User: The target is a bacterial polymerase beta nucleotidyltransferase domain-containing protein.

Target sequence: MLSDALQFSNELRNQISEALKPLHPDKVIIFGSHAWGQPTEDSDIDLYVVTQDDFVPSTWRQKRDIVRRISNQILDLRTRYPIDLLVHTRPMHREFIERRSSFARQIMSEGTRLL

Starting nanobody, numbered sequentially along the chain: EVQLVESGGGVVQPGGSLRLSCAASGFTISLSATYWYRQAAGIERELIASIKRTGRTFYVKSVKGRFTISRDNSENTMYLQMNSLRAEDTGLYYCAKQKGYDYYTWYPVDDSDLYWGQGTLVTVSS

All structures and binding outcomes here are computed, not measured.

What does binder R56→K + Y107→K do in the first round?

Reply: R56 contacts target D42 and D44, while Y107 lies against target F31, D84 and L86 and hydrogen-bonds to D46 and the L85 backbone. Predicted affinity falls sharply, and the parent stays. No reliable binding geometry emerges; losing the well-surrounded ring is one plausible cause.

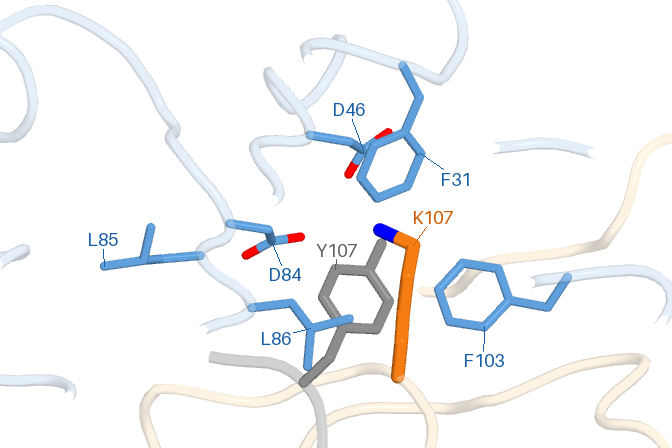
Y107→K near target F31, D46 and L86, with the old side chain gray, the new orange and target residues blue. Only one of the repeated predictions is pictured each time, with dashes for its possible hydrogen bonds; the description keeps to bonds found in a majority of the models.

User: What about F58→N + Y59→R?

Reply: In CDR2, F58 rests on target W36 and F103; binder Y59 has no stable contact. The pair is predicted to be harmful and is dropped. The binder's placement becomes uncertain, possibly because asparagine cannot replace the aromatic packing.

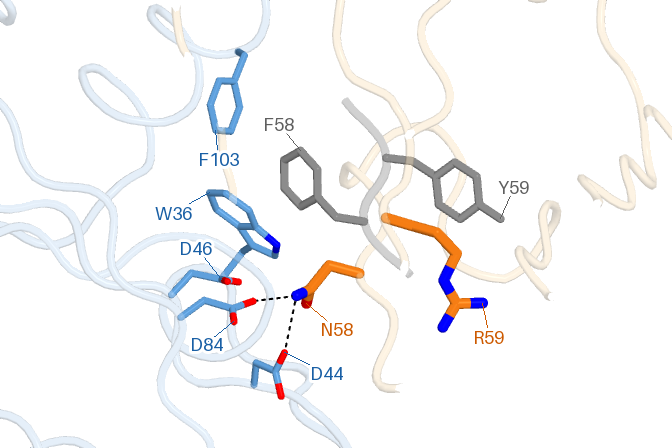
F58→N + Y59→R, with target W36 and F103.

User: And W106→S + V109→S?

Reply: In CDR3, W106 touches target R64, V67 and L85, and V109 touches target K63, H88 and M92. Predicted affinity rises, making this the parent. S106 hydrogen-bonds to target D84 through both backbone and side chain, while S109 only grazes its neighbours. Two backbone bonds to target L85 disappear, but binder K52 gains target D46, and binder Y104 gains target S71 and R78. Smaller side chains may let the loop settle differently.

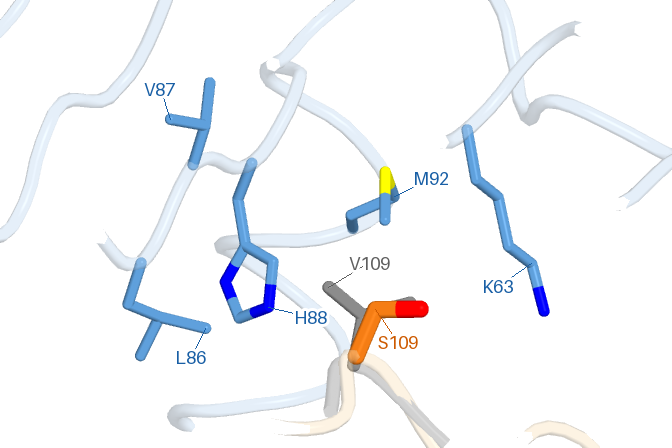
V109→S, with target K63, H88 and M92.

User: How does Y104→V fare?

Reply: Y104 lies along target helix residues R64, V67, R68 and S71, hydrogen-bonding to R68 and R78. The edit is predicted to be harmless but brings no gain, so the parent stays. Valine only brushes target V67, S71, R78 and L85; the contacts do not explain this tolerance.

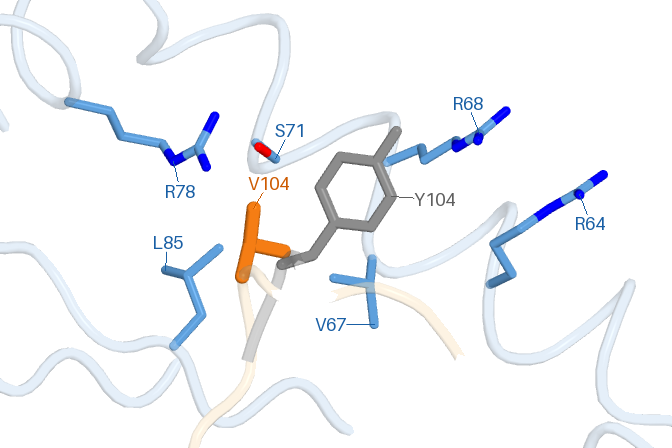
Y104→V, with target V67, R68, S71 and R78.

User: What happens with R56→H + P108→W?

Reply: R56 bonds to the target's D42 backbone and forms a salt bridge with D44; P108 grazes target L86. Predicted affinity decreases, and neither edit is kept. H56 hydrogen-bonds to target D44. W108 takes up target F31, D46, D84 and L86, while binder Y107 loses its bond to D46, suggesting that the rings compete for one site.

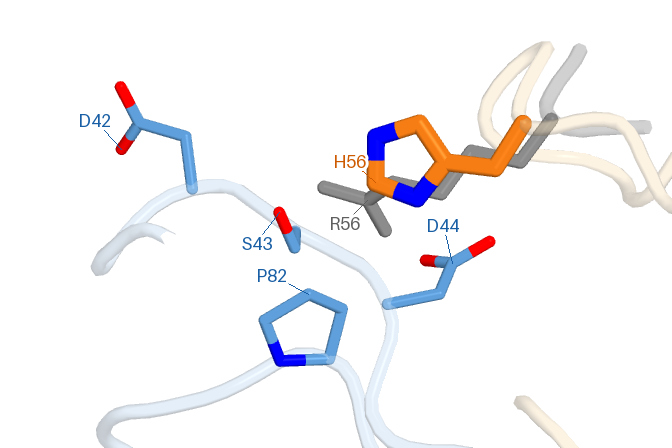
R56→H, with target D42, D44 and P82.

User: And R56→H alone?

Reply: Again the arginine starts against target D42 and D44. Predicted affinity is about unchanged, and the parent stays. Histidine's hydrogen bond to D44 apparently suffices, which points to P108→W as the likely problem in the previous round.

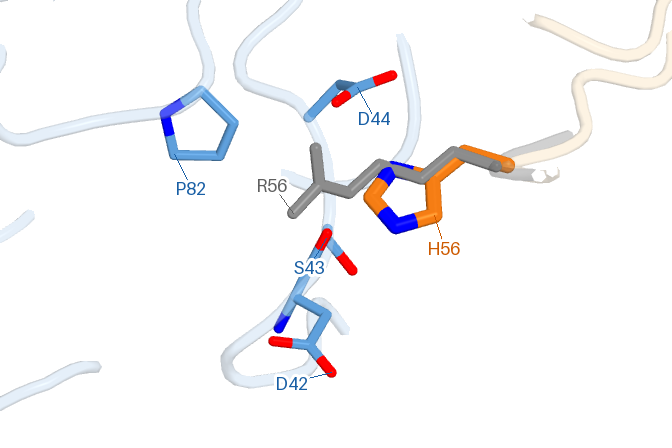
R56→H, with target D42, S43 and D44.

User: What about K52→R + S109→F?

Reply: K52 forms salt bridges with target D44, D46 and D84; S109 lightly touches target K63, H88 and M92. Predicted affinity holds roughly level, so the pair is not adopted. Arginine keeps all three bridges, probably preserving lysine's role. F109 lies against target K63, V67 and M92 without evident net benefit.

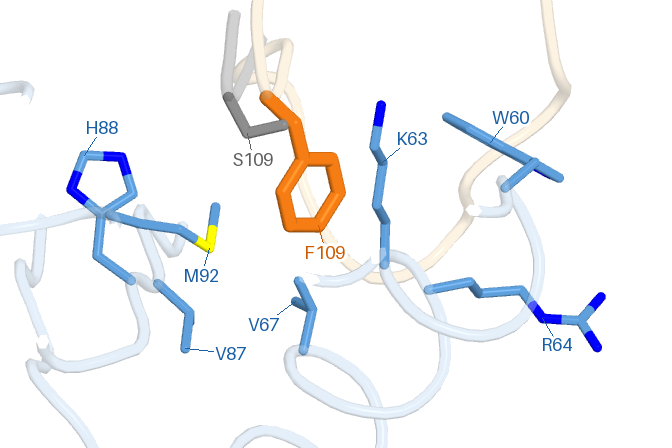
S109→F, with target K63, V67 and M92.

User: And K52→R + D113→Y?

Reply: K52 engages those three aspartates, and D113 pairs with target K63. This is predicted to be harmful and is discarded. R52 bridges only target D44 and D84. Y113 reaches target P57, W60 and K63, but K63 loses its salt bridges from binder positions 110 and 113 and its hydrogen bond from binder S112. The previous round's tolerance of arginine makes D113→Y the likelier cause.

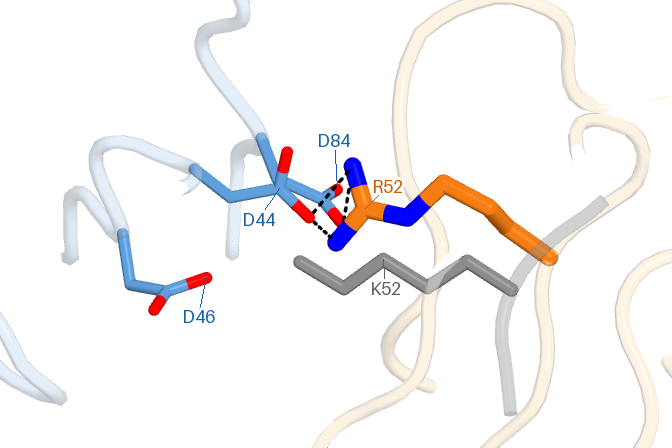
K52→R, with target D44, D46 and D84.

User: What does R56→K + D102→F do?

Reply: R56 holds target D42 and D44, while binder D102 has no lasting partner. Predicted affinity increases, and both edits join the parent. K56 preserves the backbone bond and salt bridge, and F102 leans on target K63. Packing a ring against lysine's hydrocarbon stem may explain the gain, though neither edit is isolated.

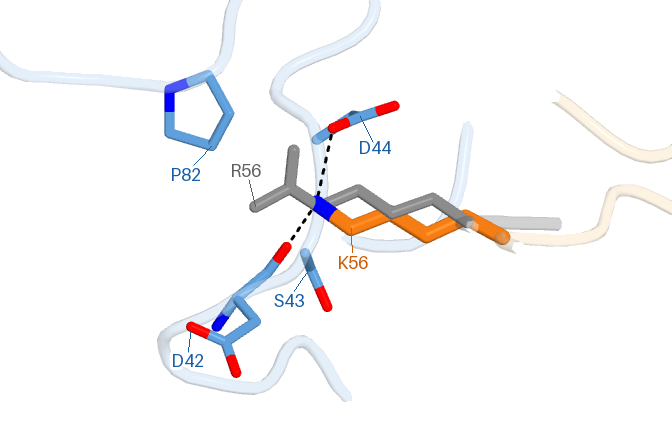
R56→K, with target D42 and D44.

User: How about I29→L?

Reply: I29, in CDR1, makes no consistent target contact. Predicted affinity barely moves, and the parent stays. Leucine likewise finds no partner, as might be expected of a conservative swap away from the interface.

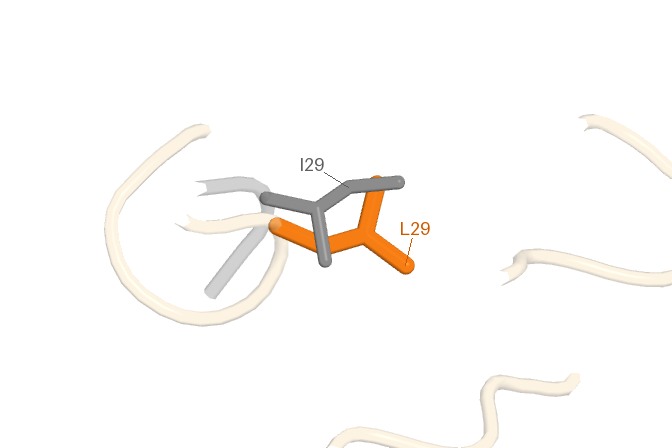
I29→L, with no target residue close enough to draw.

User: What about Y103→K + Y104→R + Y107→L + S112→G?

Reply: Binder Y103 has no stable contact, Y104 rests on target V67, R68 and S71, Y107 fills the site around target F31 and D46, and S112 bonds to target K63. Predicted affinity falls steeply, and the set is rejected. No dependable pose remains. Losing Y107 again is suspect, but added positive charge near the basic target helix could also contribute.

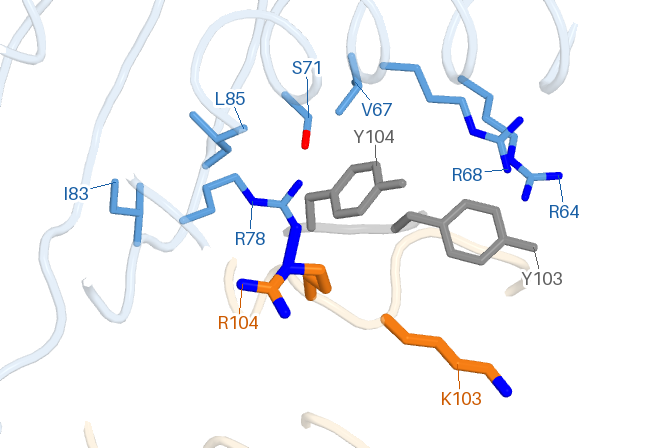
Y103→K + Y104→R, with target R64, R68 and R78.

User: And Y104→Q?

Reply: Y104 still lies on target V67, R68 and S71. Predicted affinity decreases, so tyrosine stays. Glutamine only skims target V67, R68, R78 and D84. Since valine is tolerated in an earlier parent, hydrophobic character may matter more here than the ring itself.

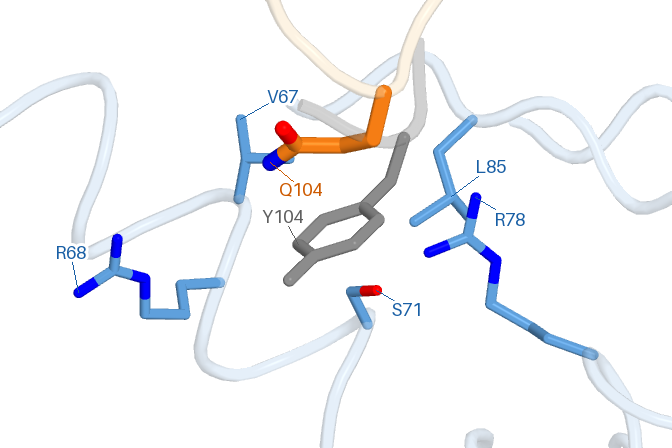
Y104→Q, with target V67, R68, S71 and R78.

User: What happens with G100→E + Y103→P + D110→S + D111→L?

Reply: Binder G100 and Y103 lack steady contacts, D110 pairs with target K63, and D111 grazes target R99. The set is predicted to be helpful and becomes the parent. E100 meets target W60, P103 brushes target V67, and L111 still grazes R99, while S110 gives up the salt bridge. Replacing glycine and adding proline may stiffen the loop, but no single edit can be credited.

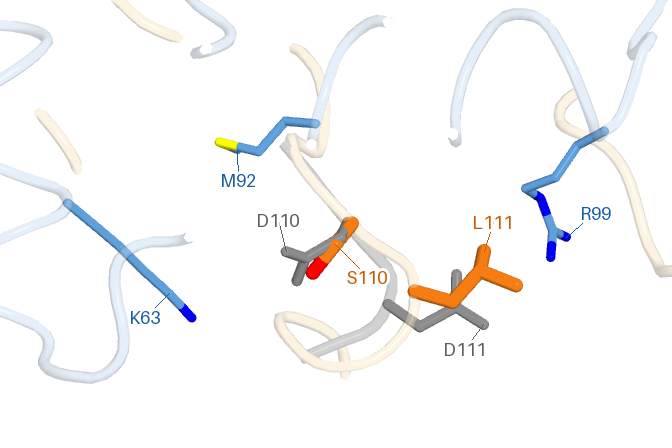
D110→S + D111→L, with target K63, M92 and R99.

User: And E100→Q + F102→Y + Y107→A + S109→G?

Reply: E100 touches target W60, F102 touches target W60 and K63, Y107 occupies its usual site, and S109's backbone bonds to target H88. This is predicted to be very harmful, and the parent stays. Q100 and Y102 keep W60, and G109 keeps H88. A107 retains only target F103, losing F31, D46, D84 and L86. That emptied site is the likeliest reason, although the edits come together.

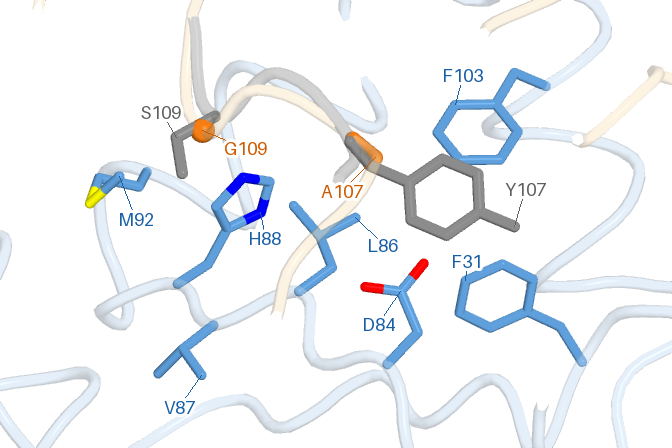
Y107→A + S109→G, with target F31, L86, H88 and F103.

User: What does A33→P do?

Reply: A33, in CDR1, has no persistent target contact. Predicted affinity rises, and the edit is kept. Proline has no partner either, but binder K99 and D113 gain target W60, and binder T105's backbone bonds to target D84. The effect seems indirect, perhaps through the positioning of CDR3.

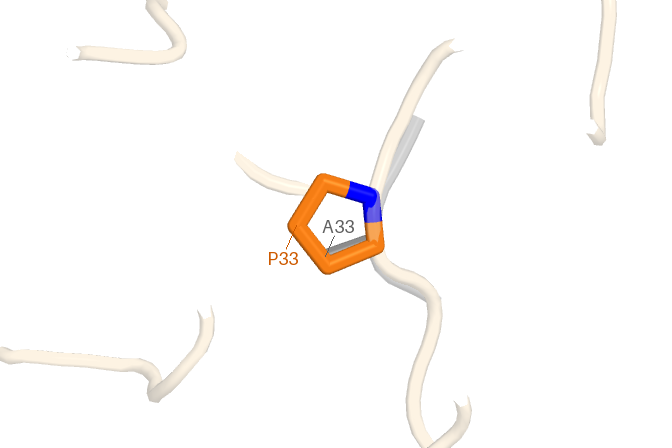
A33→P, with no target residue close enough to draw.

User: Which design is best overall?

Reply: The parent carrying A33→P + R56→K + G100→E + D102→F + Y103→P + W106→S + V109→S + D110→S + D111→L has far higher predicted affinity than the start, with a confidently modelled interface.

Its sequence: EVQLVESGGGVVQPGGSLRLSCAASGFTISLSPTYWYRQAAGIERELIASIKRTGKTFYVKSVKGRFTISRDNSENTMYLQMNSLRAEDTGLYYCAKQKEYFPYTSYPSSLSDLYWGQGTLVTVSS

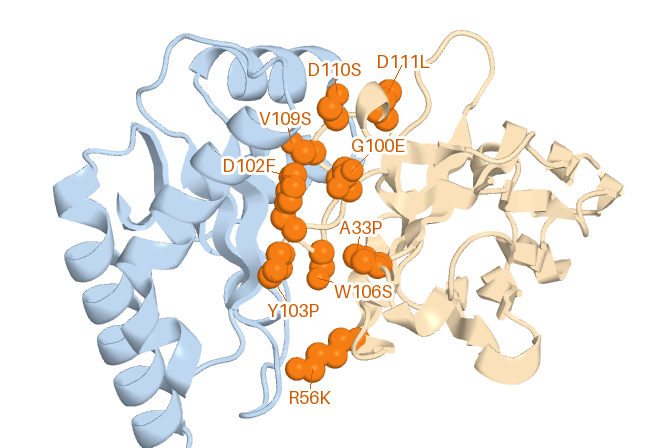
The whole complex, with the target pale blue, the binder pale orange and side chains that differ from the start as orange spheres.

User: What does this target want from a binder?

Reply: The predictions favor tyrosine at binder 107, lying against target F31 and F103 and bonding to D46. Every steep fall includes its replacement, though always alongside other edits. The target's acidic D44, D46 and D84 suit a positive charge at binder 52, a cation or hydrogen-bond donor at 56, and probably a small polar residue at 106.

They also favor aromatics at binder 58, against target W36 and F103, and at binder 102, against target W60, K63 and R64. Binder 104 appears to want some hydrophobic character, and 113 an acid facing target K63. Proline at binder 33 seems to help indirectly. Framework E46, L47, V60 and K61 contact the target between S101 and E110, but go unvaried.

The predictions argue against stripping the rings from binder 58 or 107, crowding 108 with a bulky residue, placing glutamine at 104, or leaving target K63 without an acidic partner.